# Mutating a nanobody against an Hpt domain

The target is an Hpt domain-containing protein from Ferruginibacter sp.

Target sequence: MIIMEQRLFDLSLLEQIDDKGFIAEILVIYLQDTHRELEQMKRASDTGDTGTIYKTAHKLKGSTGMLQANKLCAILNQIEKIAKDGSETCQLHKLVLTALNEFAQLKTALELHLQKMLTAAPAI

Starting nanobody, numbered sequentially along the chain: EVQLVESGGGQVETGGSLRLSCQASGSPLKYYDMAWFRQRPGKEREFVATIRRDNGKTTYGSSVKGRFTISRDNAKSTVYLQMNSLKPEDTAVYYCYAVSRGSFSWGQGTQVTVSS

The predicted pose of the binder on its target:
Amino acid sequence: MIIMEQRLFDLSLLEQIDDKGFIAEILVIYLQDTHRELEQMKRASDTGDTGTIYKTAHKLKGSTGMLQANKLCAILNQIEKIAKDGSETCQLHKLVLTALNEFAQLKTALELHLQKMLTAAPAI
Amino acid sequence: EVQLVESGGGQVETGGSLRLSCQASGSPLKYYDMAWFRQRPGKEREFVATIRRDNGKTTYGSSVKGRFTISRDNAKSTVYLQMNSLKPEDTAVYYCYAVSRGSFSWGQGTQVTVSS
């Protein structure tokens, strides 16, 4: 395949499943869950709740890693690391906003891929 | 949140068999589509098998089709992977994966080693 600039994601793991309906369900769930969890993380950063930030970042790293979305994974890793220390909170808010922005780009790219995947699949 | 723990890994000779188990807790298994993935030494993770929650449809990776069988027992909250005719290239850490509406989970993995 021709790889455009820096890949926002890589679905090679999921695409081995040979069940496009299942893959589509996984991606839809990922998009809904990640948006909700990032918004929760933003609220936690407003109140200094580093415990919630840590747990949420840890969870999202795992799910985002399944898509090999390396830019968002890197941001989540930074958030997780800083939140685990519990030492500095002012940088956490900026990083969470950066994660939301990166996720918006990832979301757009994944939704386009979902569209192509579902329209290219054999009709059933 | 569902939590997944794999077991049943170990060392076995070429041509042998193993049965992996994936125990689910924290949420009823019946709500989840389930899968097995594996990671061979020095390789990226690869798909092994799936079983859907609604119709029980199974799919398999091409390297294991005909040799491995995925099954589920919702009453015991367990998913199984029966691995027959094992080959050295089946040596890997095997991971269980669950997905439902609004959430998903990975297990920590269990090591399978197939000696020649």

Structures and effects on binding alike are a prediction model's estimates, presumably reasonable but not measured.

## 1. V99I

Predicted affinity after V99I stands about level with that of the starting design, which remains the running best. Val99, in the binder's CDR3, rests against target Phe22 and Ile26, whereas isoleucine keeps only Ile26. The backbone hydrogen bond of binder Gly102 switches from target Arg36 to target Asp33.

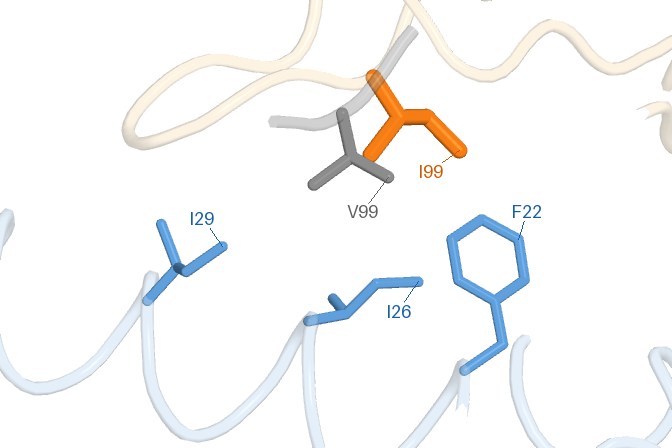
V99I, with the old side chain gray, the new one orange, and target Phe22, Ile26 and Ile29 blue. Each close-up shows one of several predicted models, with close polar atoms joined by dashes; the text follows the consensus of the predictions, so the two can differ.

## 2. R53N and V99I

Following R53N and V99I, the nanobody is predicted to bind more weakly. In CDR2, Arg53 grazes target Glu25, but neither Asn53 nor Ile99 holds a lasting contact. Since V99I alone is about neutral, losing a positive charge near the glutamate may be responsible, by itself or in combination.

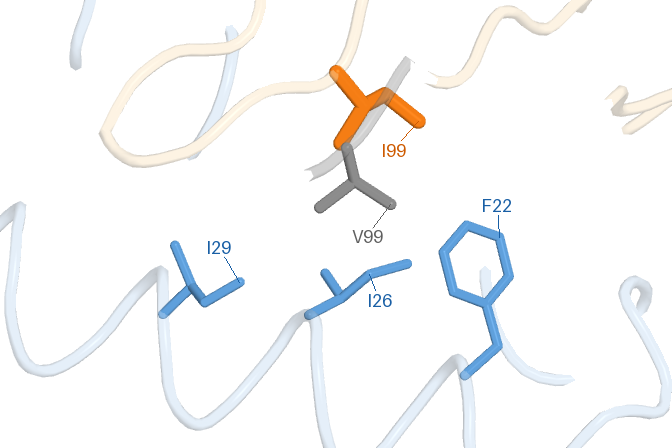
V99I beside target Phe22, Ile26 and Ile29.

## 3. T50Y and K57H

For the T50Y/K57H mutant, computed binding deteriorates. Tyr50 preserves the threonine's contacts with target Ile17 and Phe22 and adds a hydrogen bond to target Asp19. However, His57 gives up the lysine's salt bridge to that aspartate, and binder Arg52 loses target Phe22 and Glu25. The new bond may not repay these CDR2 losses.

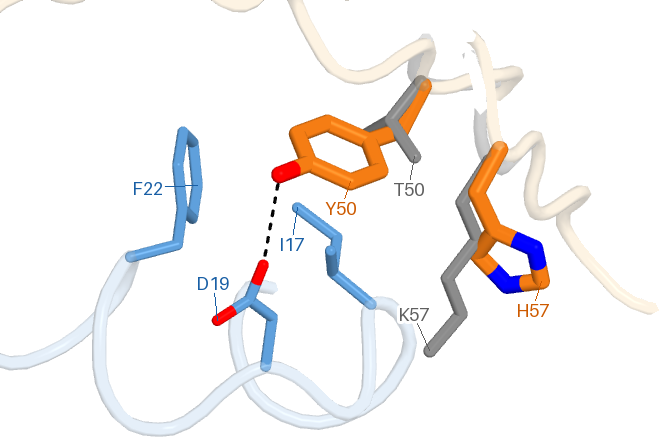
T50Y and K57H near target Ile17, Asp19 and Phe22, with the old binder superimposed on the new pose.

## 4. R52V

Next to the running best, the R52V mutant is expected to bind far worse. Binder Arg52 forms salt bridges with target Asp19 and Glu25 while lying against Phe22. Short, neutral valine cannot form such bridges, although the mutant's placement is too uncertain to assign contacts.

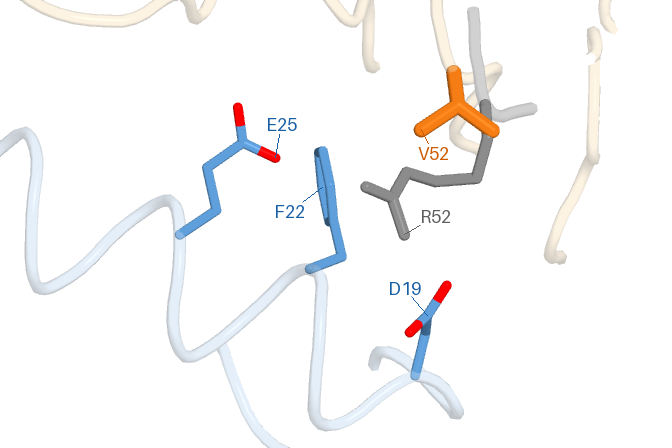
R52V with target Asp19, Phe22 and Glu25.

## 5. R52W

The binder with R52W should, by prediction, bind far less avidly than the running best. Again no reliable binding geometry emerges. Aromatic bulk is apparently no substitute here for arginine's flexible, charged side chain.

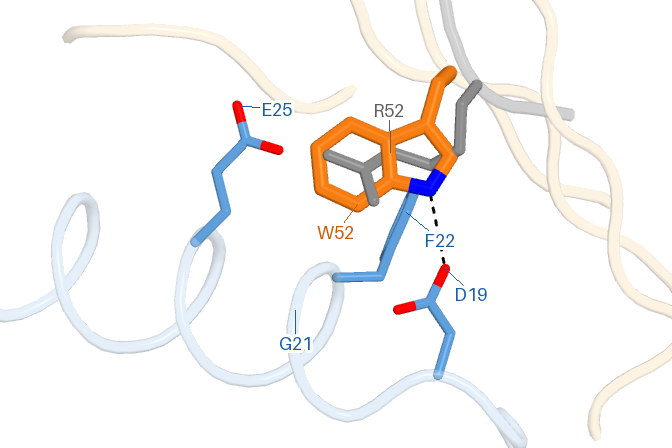
R52W with target Asp19, Gly21, Phe22 and Glu25.

## 6. Y97F and S100G

Modelled affinity after Y97F and S100G stands above that of the running best, and both CDR3 mutations are carried forward. Tyr97 contacts target Met66, while Phe97 also reaches Ile26; shedding the hydroxyl plausibly suits this nonpolar patch. Binder position 100 only skims target Ile29 either way, but this mutant cannot separate the two contributions.

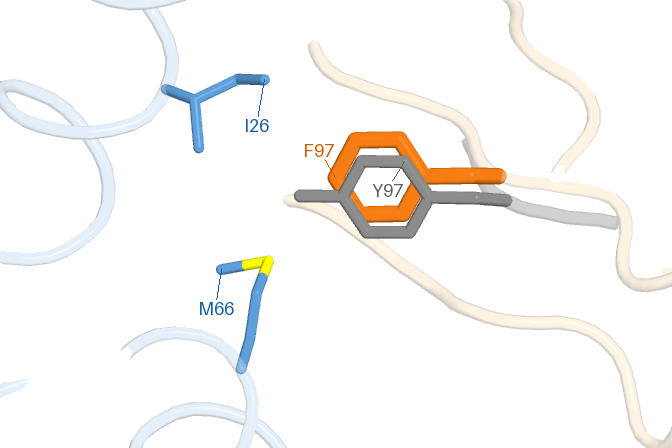
Y97F against target Ile26 and Met66.

## 7. D33V and F97M

Following D33V and F97M, the nanobody is predicted to bind much more weakly. In CDR1, Val33 keeps target Phe22 and removes a negative charge near target Glu25. Met97 retains target Met66 but loses Ile26, as does binder Val99. Poorer packing may outweigh any relief of repulsion.

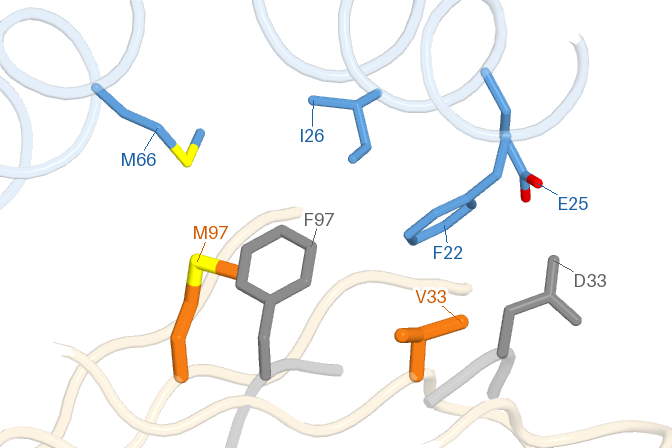
D33V and F97M with target Phe22, Glu25, Ile26 and Met66.

## 8. K57E and G100Y

For the K57E/G100Y mutant, predicted binding declines. Binder Lys57 now lightly touches target Asp19, whereas glutamate, perhaps repelled, finds no stable partner. Despite its size, Tyr100 engages target Ile29 as faintly as glycine does, and binder Phe97 loses target Ile26.

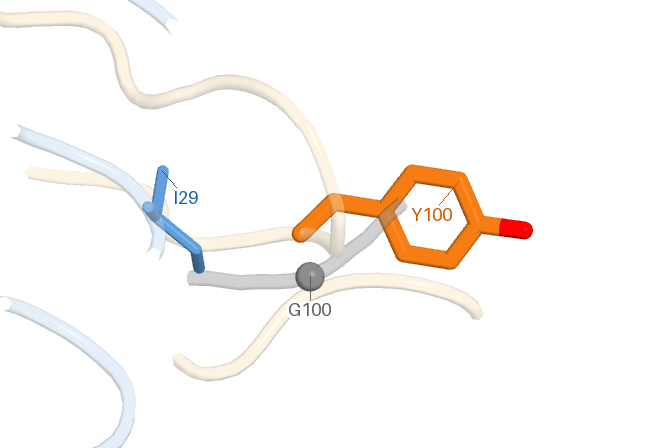
G100Y beside target Ile29.

## 9. T50I and F97L

Next to the running best, the T50I/F97L mutant is computed to bind worse. Ile50 meets target Phe22 just as threonine does. Leu97 only brushes target Met66, where phenylalanine spans Ile26 and Met66, suggesting that this site needs reach as well as hydrophobicity.

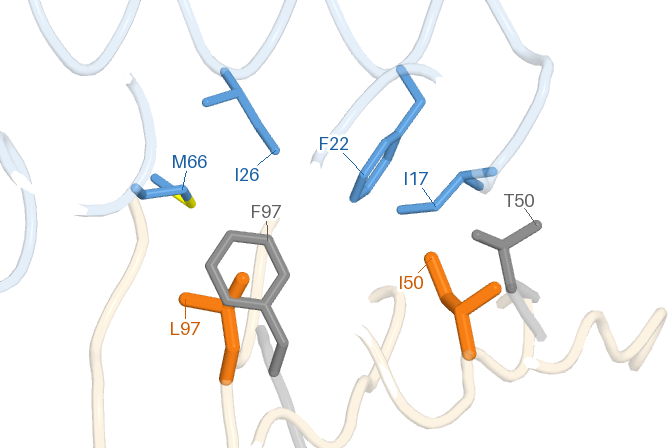
T50I and F97L with target Ile17, Phe22, Ile26 and Met66.

## 10. T59D and G100K

The binder with T59D and G100K is expected to bind far less avidly than the running best. In CDR2, Thr59 merely skirts the target's Ile17–Asp19 loop, while Asp59 presses against target Asp18 and hydrogen-bonds to its backbone. Lys100 stays marginal at target Ile29, and binder Phe97 loses target Ile26. Placing a carboxylate beside an acidic loop may be costly, but the contacts do not fully explain so large a drop.

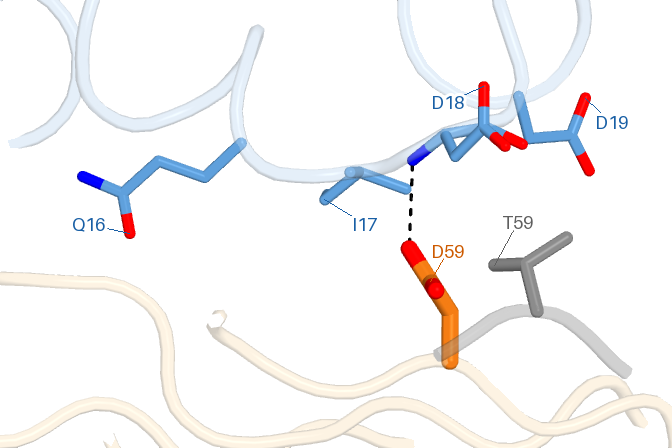
T59D alongside target Gln16, Ile17, Asp18 and Asp19.

## 11. R52L and F104P

Predicted affinity after R52L and F104P stands above that of the running best, and both are kept. Leu52 retains target Phe22 but gives up the arginine's salt bridges. In CDR3, Pro104 holds target Ile29, Tyr30, Ser63 and Met66, dropping only Ile26. Neighbouring Ser103 gains a backbone hydrogen bond to target Asp33 and contact with target Lys59.

Proline may reshape the loop favorably, or leucine may fit where valine and tryptophan do not. Either way, the arginine is dispensable in this setting.

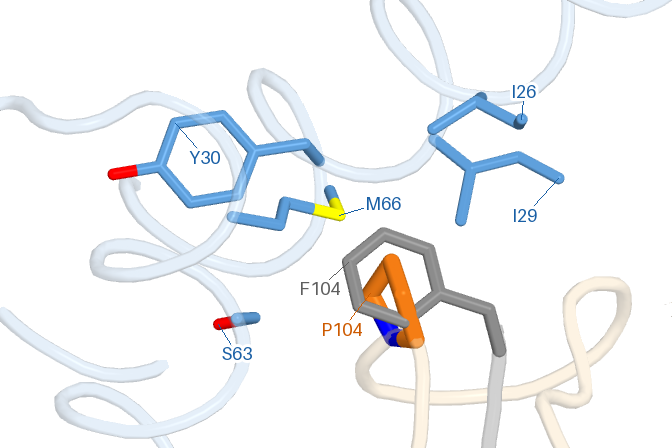
F104P among target Ile26, Ile29, Tyr30, Ser63 and Met66.

## 12. F97Y

Following F97Y, the nanobody is modelled as binding much more weakly. Either ring contacts target Met66, but binder Pro104 loses target Ile29 and Tyr30. This reversal isolates the hydroxyl, which may be hard to accommodate in a nonpolar site and so disturb the rest of CDR3.

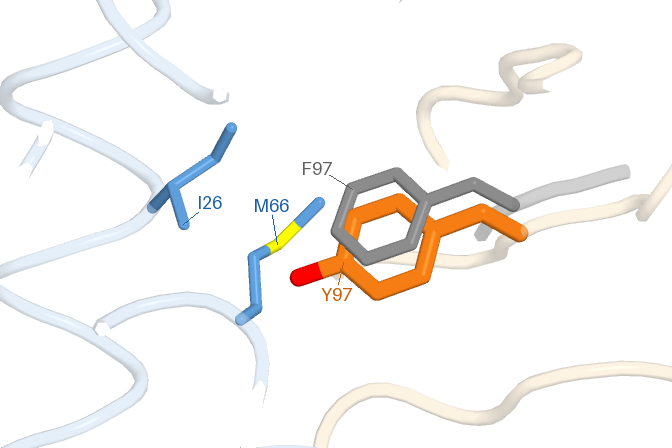
F97Y against target Ile26 and Met66.

## 13. G102K and S103R

For the G102K/S103R mutant, computed binding deteriorates sharply. Lys102, like glycine, makes only glancing contacts. Arg103 trades serine's hydrogen bonds to target Asp33 for salt bridges with target Asp33 and Glu37, but lies near the target's positive Lys59. Binder Pro104 also loses target Ile29 and Ser63. Repulsion and loop distortion could both contribute.

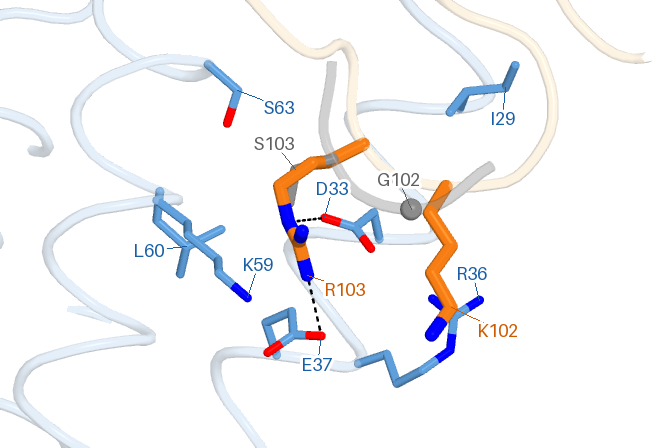
G102K and S103R near target Ile29, Asp33, Arg36, Glu37 and Lys59.

## 14. P104I

Next to the running best, the P104I mutant is predicted to bind better, and it takes over that role. Ile104 keeps target Tyr30 and Ser63 while losing Ile29 and Met66. Binder Gly102 gains a backbone hydrogen bond to target Arg36 as binder Ser103 loses its own to target Asp33. Side-chain contacts do not explain the gain; release from proline's backbone constraint might.

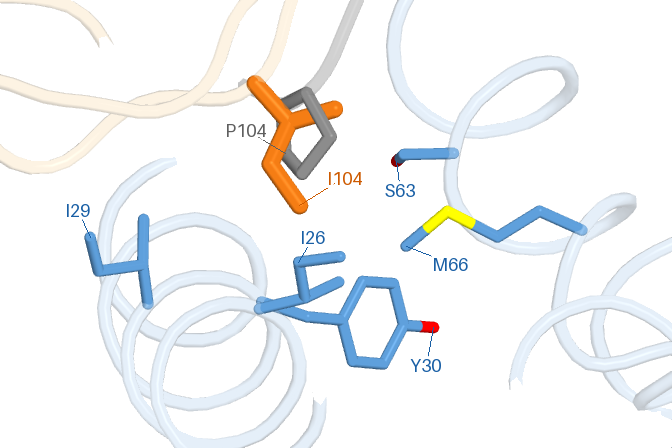
P104I among target Ile26, Ile29, Tyr30, Ser63 and Met66.

## 15. D33P and S103G

The binder with D33P and S103G is expected to bind less avidly than the running best. Pro33 keeps target Phe22 and removes the like charge near target Glu25, while Gly103, like serine here, hardly engages the target. The hydrogen bond of binder Gly102 moves from target Arg36 to Lys59. Both mutations alter backbone flexibility, which may unsettle their loops.

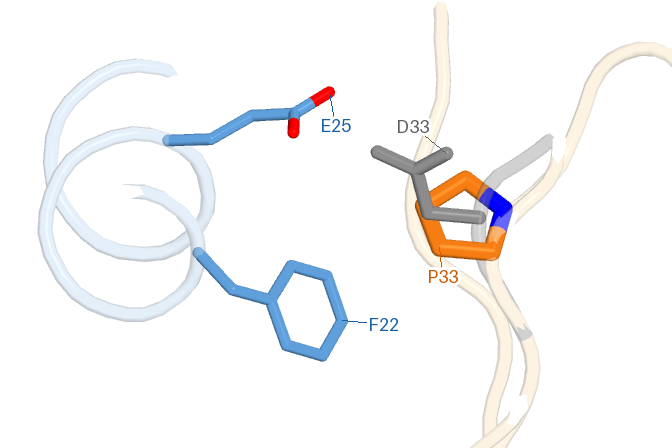
D33P beside target Phe22 and Glu25.

## 16. F97I and S103K

Modelled affinity after F97I and S103K stands below that of the running best. Ile97 loses target Ile26 and scarcely reaches Met66. Lys103 forms salt bridges with target Asp33 and Glu37 but approaches the target's positive Arg36 and Lys59. Lost packing and repulsion are both plausible causes.

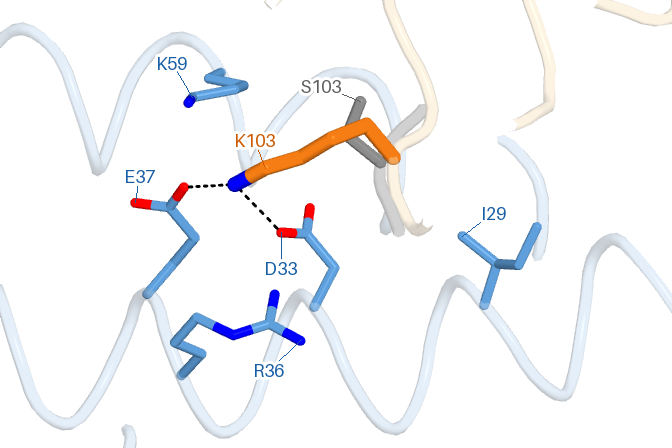
S103K with target Ile29, Asp33, Arg36, Glu37 and Lys59.

## What the target wants from a binder

The overall best is mutant 14, which carries R52L, Y97F, S100G and F104I. It is predicted to bind far better than the starting design, through a confidently modelled interface.

Final sequence: EVQLVESGGGQVETGGSLRLSCQASGSPLKYYDMAWFRQRPGKEREFVATILRDNGKTTYGSSVKGRFTISRDNAKSTVYLQMNSLKPEDTAVYYCFAVGRGSISWGQGTQVTVSS

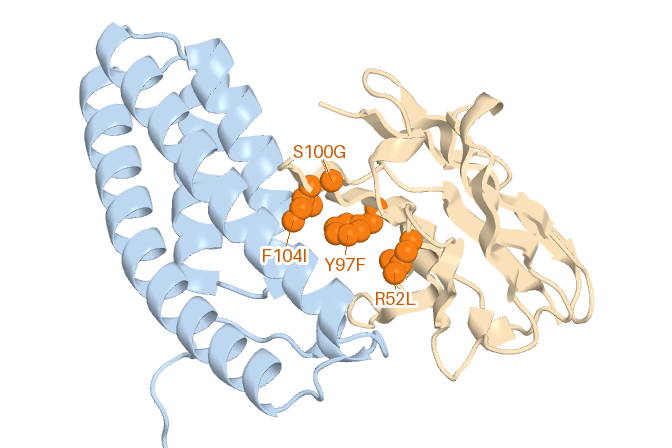
The final complex, with the target pale blue, the binder pale orange and side chains that differ from the start as orange spheres.

The predictions favor a nonpolar core against the target's helices. The clearest preference is for binder Phe97 over target Ile26 and Met66. Around it, binder Val99 covers target Phe22, Ile26 and Ile29, binder Thr50 and Leu52 meet target Phe22, and binder Ile104, preferred to proline, meets target Tyr30 and Ser63. The binder's framework residues Phe37, Phe47 and Trp106 extend the packing, though no mutant tests them.

Polar contacts complete the modelled interface: binder Glu1, Arg53 and Lys57 pair with target Lys59, Glu25 and Asp19 respectively, and the backbone of binder Gly102 bonds to target Arg36.

On the binder, the predictions disfavor tyrosine at 97 and, in the starting design, valine or tryptophan at 52. Evidence from paired mutations, which is less certain, also argues against aliphatic residues at 97, acids at 57 or 59, large side chains at 100, positive charges at 102 or 103, and replacing binder Asp33 with valine or proline.